The binder covers a helical face and a neighboring lysine- and arginine-rich loop on its target, a Gcp-like domain-containing protein from Pseudomonadota.

Target sequence: MKVLAIQSSGDQTSICLINNDDVLTFSQKHQRKKRPDWNNMLINLGLNKLFNIDEICLFAFANSSSSYTATRSIATYMKGLAVALKKPLIAVSSDDIDDLYADSIAKLALLEYENSGLNSEMFNPKNANPIYSQELQYKKVNE

Starting minibinder, 68 residues in three helices: SEAEARKTADFMEAVIFPTLTPYEKKEVLKLIEKERPKPSFAGLVNLVKEIGKLLNKLHEEEMKKLNQ

In silico complex, binder last:
């Protein structure tokens, strides 16, 4: 089973592919204002050399309240891919994870998916939403 | 075609637009009109790639205004 996960803290972003027993990762640091090109991160992970995007069975992202705008950006990208490919997506709660990188997210998502009995309908991408509603509203209103 | 345009619009409304600000939605709609993507799996995946680039560009522009 191939699982693709992404995590971002705002100035650090990681991506992980679980390919059966193999775990491939790519991570980079960057300025908060200059987010990575998501497709380039996939290419660096091995897209079109080690895997094709339509081979992914499960998508996931790190759903963190402490990295609100970064979480929104990775959620939008992963929701787009998952719906375009008609695959499940899990928003993995990550606020309690130390040393957070995408490999932990991919492993937790796979475990959650396996515990559901591979129930893709339980993880509809439309419902995998970031945690940002109230904090964003206060920031816009209060300057 | 009409069916292709409707499928693309349903995809955007169901999945991407709820995560976007009103300004981001406006710019994504401009991109879709300019690119005219096909609603095949490959076409939609390419559209998602281009939307990601656009949103990253808009984010960088907004951050420059806030930090000046």
């Amino acid at each position: 089973m191939k699982v693709l996960a992404i995590q971002s803290s705002g100035d650090q972003t990681s991506i992980c592919l679980i390919n059966n027993d193999d775990v491939l990762t790519f991570s980079q640091k960057h300025q908060r204002k200059k987010r990575p090109d998501w497709n380039n991160m996939l290419i660096n992970l091995g897209l079109n050399k080690l895997f094709n995007i339509d081979e992914i069975c499960l998508f996931a992202f790190a759903n963190s309240s402490s990295s609100y705008t970064a979480t929104r950006s990775i959620a939008t990208y992963m929701k787009g891919l998952a719906v375009a490919l008609k695959k499940p997506l899990i928003a993995v709660s990550s606020d309690d994870i130390d040393d957070l990188y995408a490999d932990s997210i991919a492993k937790l998502a796979l475990l959650e998916y396996e515990n559901s009995g591979l129930n893709s309908e339980m993880f509809n991408p439309k419902n995998a939403n970031p945690i940002y509603s109230q904090e964003l509203q206060y920031k816009k209103v209060n300057e | 075609s009409e069916a292709e345009a409707r499928k693309t619009a349903d995809f955007m409304e169901a999945v991407i637009f709820p995560t976007l600000t009103p300004y981001e939605k406006k710019e994504v709609l401009k991109l879709i009109e300019k690119e005219r993507p096909k609603p095949s799996f490959a076409g939609l995946v390419n559209l998602v790639k281009e939307i990601g680039k656009l949103l990253n560009k808009l984010h960088e522009e907004e951050m420059k205004k806030l930090n000046q």

All structures and changes in binding described here are predictions, not measurements. Each design makes swaps in the best binder so far, called the reference, and is compared with it. Swapped residues are always the binder's, and their contact partners are the target's.

Q: What do F17S and Y23R do, given that neither aromatic residue steadily touches the target?

A: The design ranks higher and becomes the reference. Neither new residue makes a lasting contact, but binder Met12 gains packing against Ala84, Thr19 against Pro130, and Val15 a backbone hydrogen bond to Lys79. Helix 1 may settle more closely.

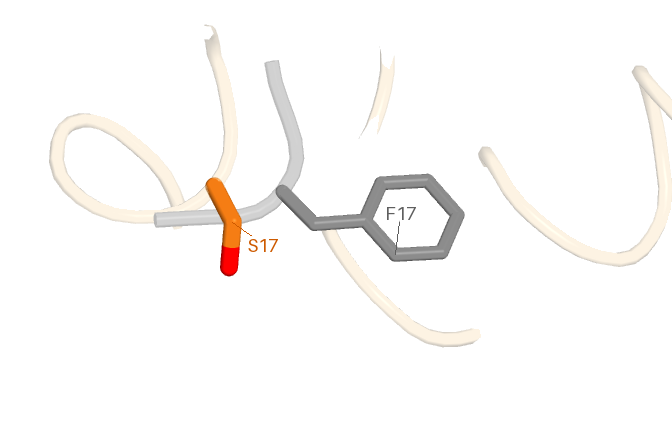
F17S has no target residue near enough to draw; close-ups show old side chains in gray, new ones in orange and target residues in blue. Throughout, dashed lines are the polar contacts of just the one model drawn; the text goes by what most predictions agree on, which may be fewer bonds.

Q: Binder Thr19 hydrogen-bonds to Arg72 and Thr76 and lies against Lys79 and Pro130, while Ser17 has no steady partner. How do S17F and T19S fare?

A: They are strongly disfavored by the calculation. Ser19 keeps only the backbone bond to Arg72, and binder Met12 and Val15 lose contacts too. Threonine's methyl group may help seat the helix, though the swaps are not separated.

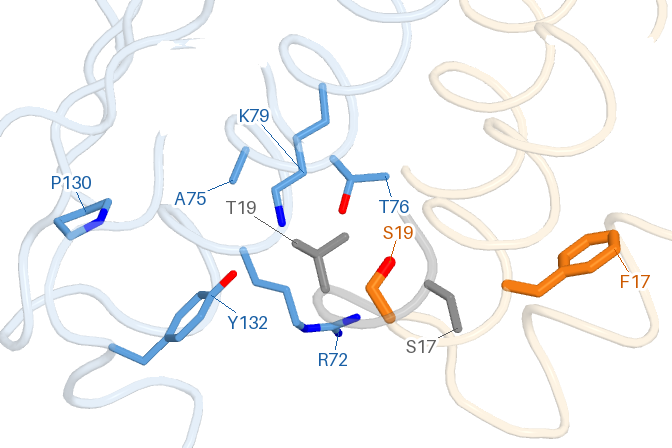
T19S and S17F, with target Arg72, Thr76, Lys79 and Pro130.

Q: Binder Met12 covers Gly80, Val83 and Ala84, and Ile16 meets Thr76 and Lys79. What follows from M12F and I16V?

A: The design ranks far lower. Phe12 finds no stable contact, and Val16 only grazes the target. A rigid ring probably cannot follow the surface as methionine does, while valine may be too short.

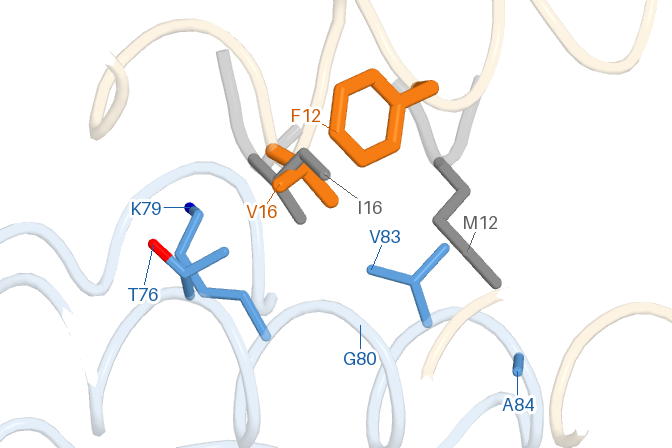
M12F and I16V, with target Thr76, Lys79, Gly80, Val83 and Ala84.

Q: Near the end of helix 3, Met63 rests on Lys33 and Leu66 has no regular partner. What about M63G and L66S?

A: The pair is predicted to impair binding. Gly63 scarcely reaches Lys33. Glycine offers no side chain to lie along lysine's hydrocarbon stem, and may also loosen the helix.

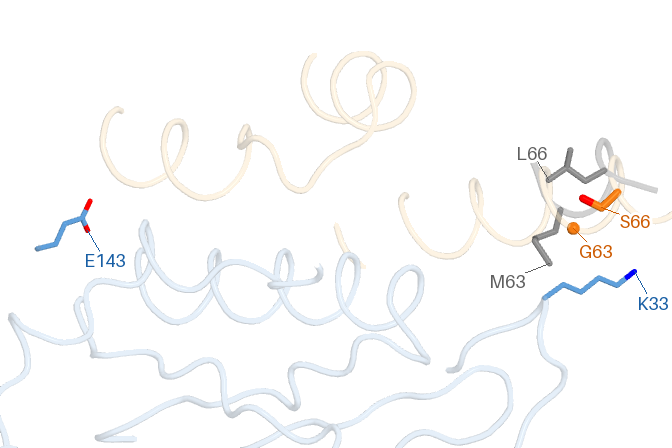
M63G and L66S, with target Lys33 and Glu143.

Q: Phe11 in helix 1 leans on Val83, while Asn67 near the binder's end has no steady contact. Where do F11Y and N67G rank?

A: Higher, so both enter the reference. Tyr11 keeps the Val83 packing, and Gly67 remains unengaged. The contacts do not explain the gain.

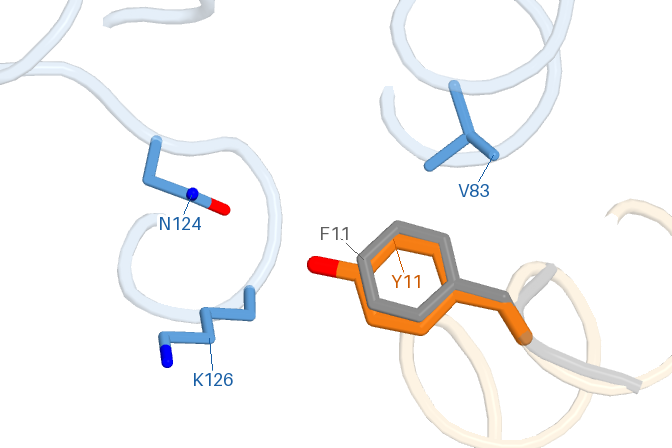
F11Y, with target Val83, Asn124 and Lys126.

Q: In helix 3, Phe41 touches Leu85 and Lys86, and Glu60 touches Lys34. What happens with F41L and E60M?

A: The rank is about the same, and the reference stays. Leu41 retains Leu85, and Met60 retains Lys34, suggesting that neither the ring nor the negative charge is essential.

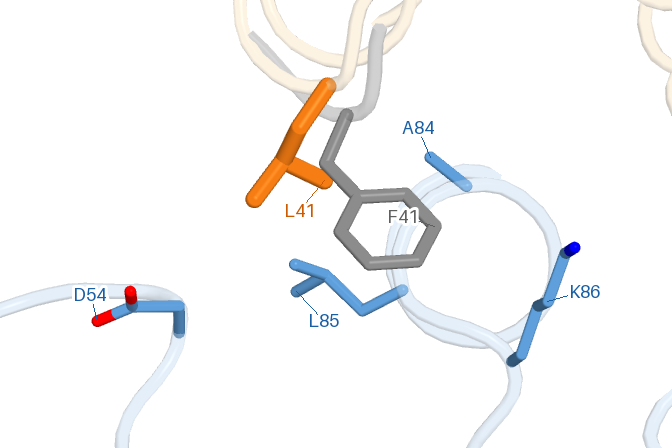
F41L, with target Asp54, Leu85 and Lys86.

Q: Binder Leu55 brushes Arg35 and Thr76, while Asn56 lies against Arg35 and hydrogen-bonds to the Pro36 backbone. How do L55K and N56D compare?

A: Predicted binding is greatly impaired. Lys55 reaches Ser73 and bonds to Thr76, but brings positive charge near Arg72. Asp56 loses the Pro36 bond, probably because it lacks asparagine's amide donor, and binder His59 loses its bond to Arg35. Either swap could be responsible.

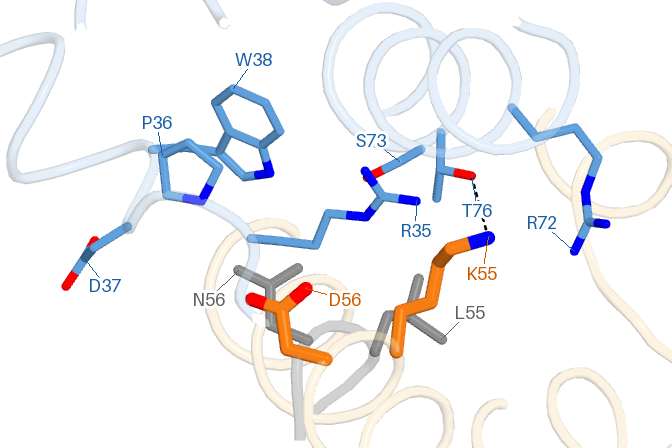
L55K and N56D, with target Arg35, Pro36, Arg72 and Thr76.

Q: T19D replaces the threonine bonded to Arg72 and Thr76, and L54E a leucine with no steady partner. What results?

A: The calculation has no clear preference, so neither is kept. Asp19 loses the Thr76 bond but forms a salt bridge with Lys79 and a hydrogen bond to Tyr132, which plausibly compensate.

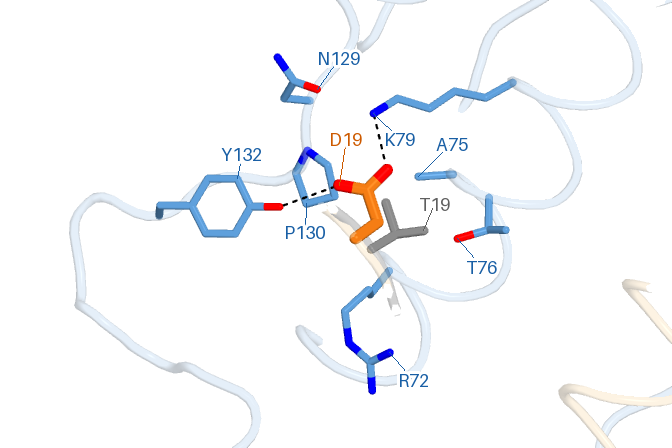
T19D, with target Arg72, Thr76, Lys79 and Tyr132.

Q: What if M12T changes the methionine over Gly80, Val83 and Ala84, while T19Q changes that same threonine?

A: This design ranks much lower. Thr12 only skims its patch, probably for lack of reach. Gln19 bonds to Lys79 but gives up Arg72 and Thr76, so both positions may contribute.

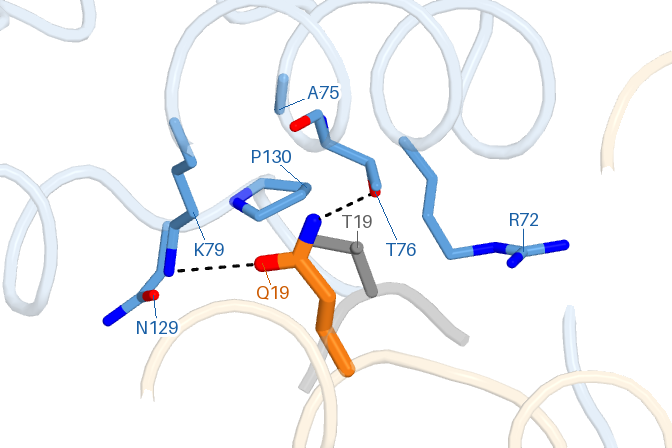
T19Q, with target Arg72, Thr76, Lys79 and Pro130.

Q: And if M12T comes with N56F, replacing the asparagine that meets Arg35 and Pro36?

A: The calculation strongly disfavors it. Thr12 again makes little contact. Phe56 lies against Arg32, Lys33 and Arg35, but its ring cannot donate the hydrogen bond to Pro36. The new packing apparently fails to offset the losses.

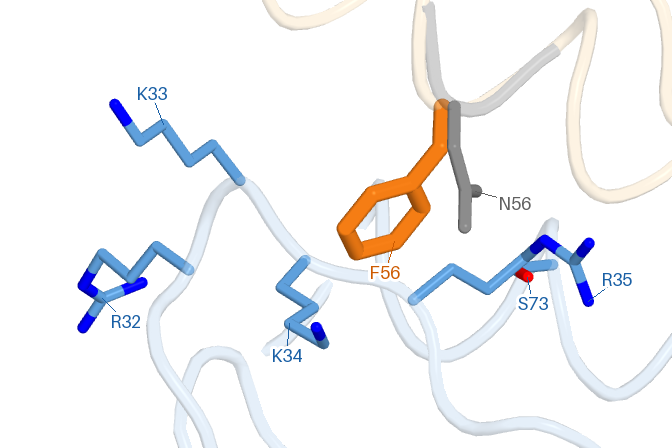
N56F, with the old binder laid onto the new pose beside target Arg32, Lys33 and Arg35.

Q: Binder Val15 nestles among Lys79, Val83, Pro125 and Lys126. How does V15S fare with N56Y, another swap at the Pro36 contact?

A: The design ranks lower. Ser15 keeps its backbone bond to Lys79 but packs only against Lys126. Tyr56 meets Lys34 and Arg35 without bonding to Pro36. Lost nonpolar packing and lost hydrogen bonding probably both count.

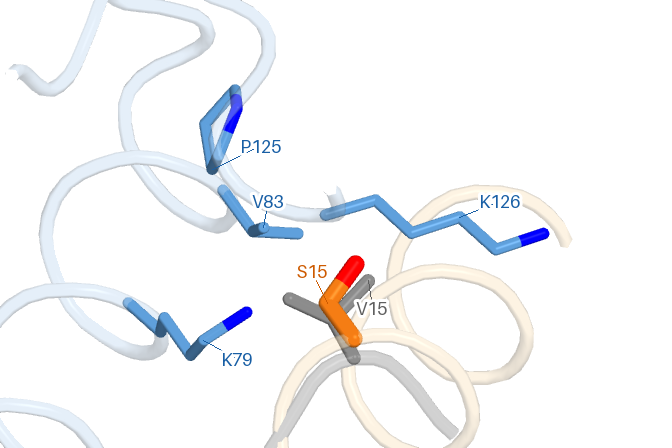
V15S, with target Lys79, Val83, Pro125 and Lys126.

Q: Binder Leu55 lightly contacts Arg35 and Thr76, and Met63 lies along Lys33. What do L55F and M63G bring?

A: They are disfavored by the calculation. Phe55 gains packing against Ser73 and Thr76, but Gly63 nearly loses Lys33, and binder His59 loses its bond to the Arg32 backbone. The hold on the target loop may suffer.

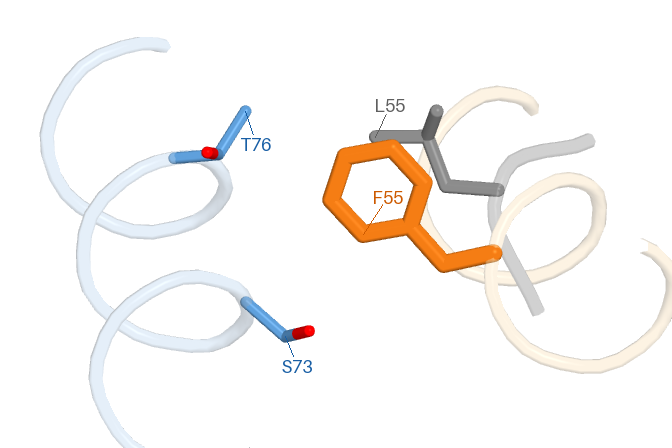
L55F, with target Ser73 and Thr76.

Q: In helix 3, Val48 sits against Tyr77, Gly80 and Leu81, and Glu60 against Lys34. What comes of V48E and E60G?

A: The design ranks far lower, and its pose is too uncertain to assign contacts. Burying a charge in a nonpolar patch is a likely cause, although glycine may also destabilize the helix.

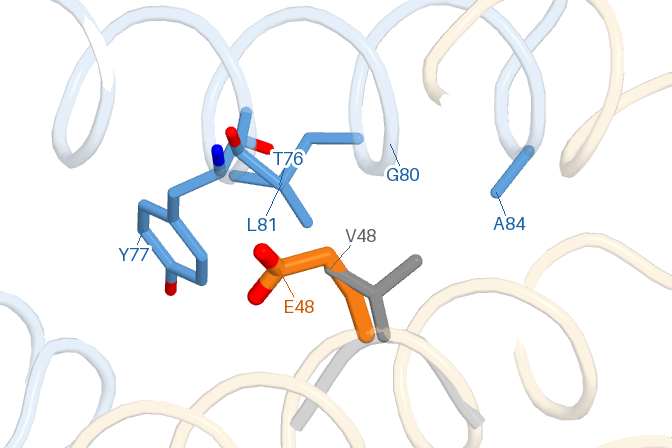
V48E, laid onto the earlier design's pose beside target Tyr77, Gly80 and Leu81.

Q: V48I alters the same valine, and H59W a histidine that touches Lys33 and hydrogen-bonds to Arg35 and the Arg32 backbone. What is the effect?

A: Predicted binding is essentially unchanged, and the reference stands. Ile48 keeps valine's partners, while Trp59 keeps histidine's contacts except the hydrogen bond to Arg35. Both sites appear to tolerate extra bulk.

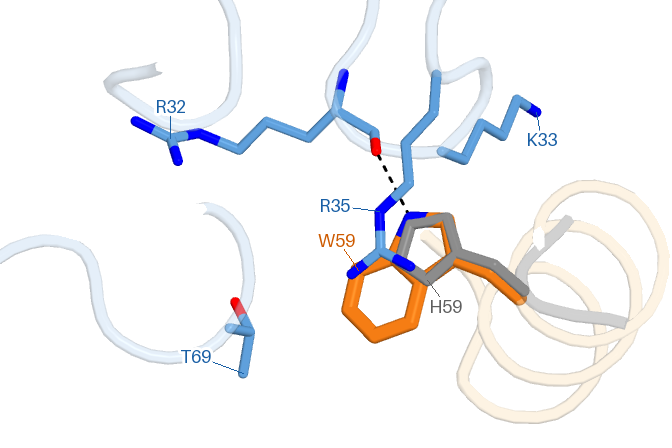
H59W, with target Arg32, Lys33 and Arg35.

Q: In helix 1, Ala9 has no steady contact and Pro18 just grazes Asn129. How do A9L and P18Q perform?

A: They are predicted to improve binding and join the reference. Leu9 remains unengaged, while Gln18 rests on Lys126 and hydrogen-bonds to its backbone and to Lys79. Binder Thr8 gains contact with Val83, and Thr19 and Leu20 add contacts with Thr76. Glutamine's amide and the removal of proline may both help, though Leu9 could contribute.

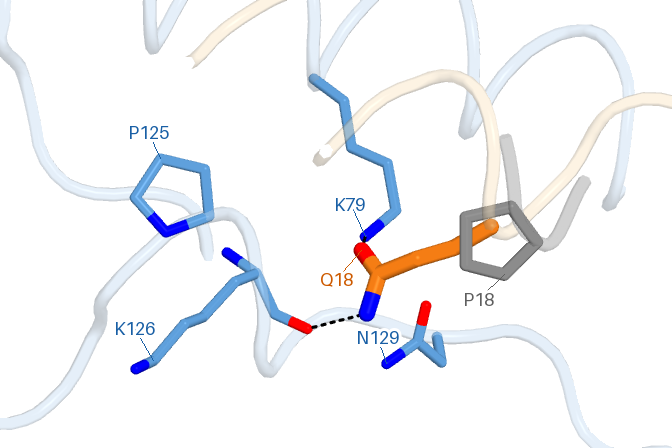
P18Q, with target Lys79, Lys126 and Asn129.

Q: Binder Thr8 now rests on Val83, and Leu55 on Thr76. What do T8I and L55F do?

A: The design ranks lower. Ile8 adds Lys86 and Phe55 adds Ser73, but binder Thr19 loses its backbone bond to Thr76, and Glu60 its contact with Lys33. The larger side chains may displace useful interactions elsewhere.

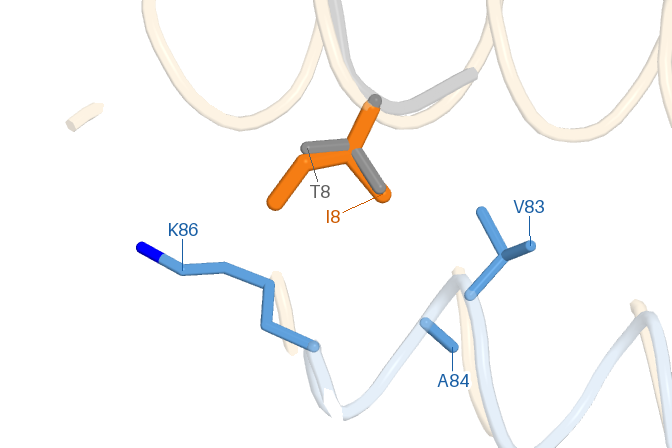
T8I, with target Val83, Ala84 and Lys86.

The best design carries A9L, F11Y, F17S, P18Q, Y23R and N67G, and ranks far higher than the start.

Final sequence: SEAEARKTLDYMEAVISQTLTPREKKEVLKLIEKERPKPSFAGLVNLVKEIGKLLNKLHEEEMKKLGQ

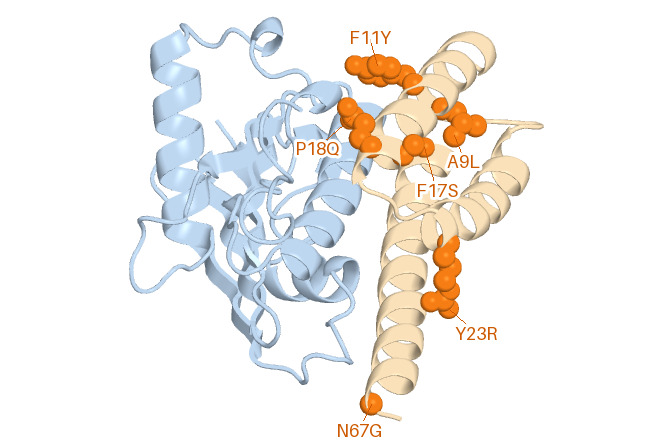
The final complex, with the target pale blue, the binder pale orange and side chains that differ from the start as orange spheres.

Against this target, the predictions favor nonpolar side chains over the helical face from Tyr77 to Ala84: flexible methionine at binder position 12, valine at 15, isoleucine at 16, and valine or isoleucine at 48. Beside these they favor glutamine at 18, threonine at 19 (with aspartate tolerated), and tyrosine at 11, which bonds to Asn124 in the final model. Along the basic loop, they favor asparagine at 56 for its bond to Pro36, histidine or tryptophan at 59, and methionine at 63.

Because swaps came in pairs, these preferences are inferences. The calculations argue against charge at 48, a ring or short side chain at 12, smaller residues at 15 and 16, serine or glutamine at 19, lysine or phenylalanine at 55, losing the amide at 56, and glycine at 63.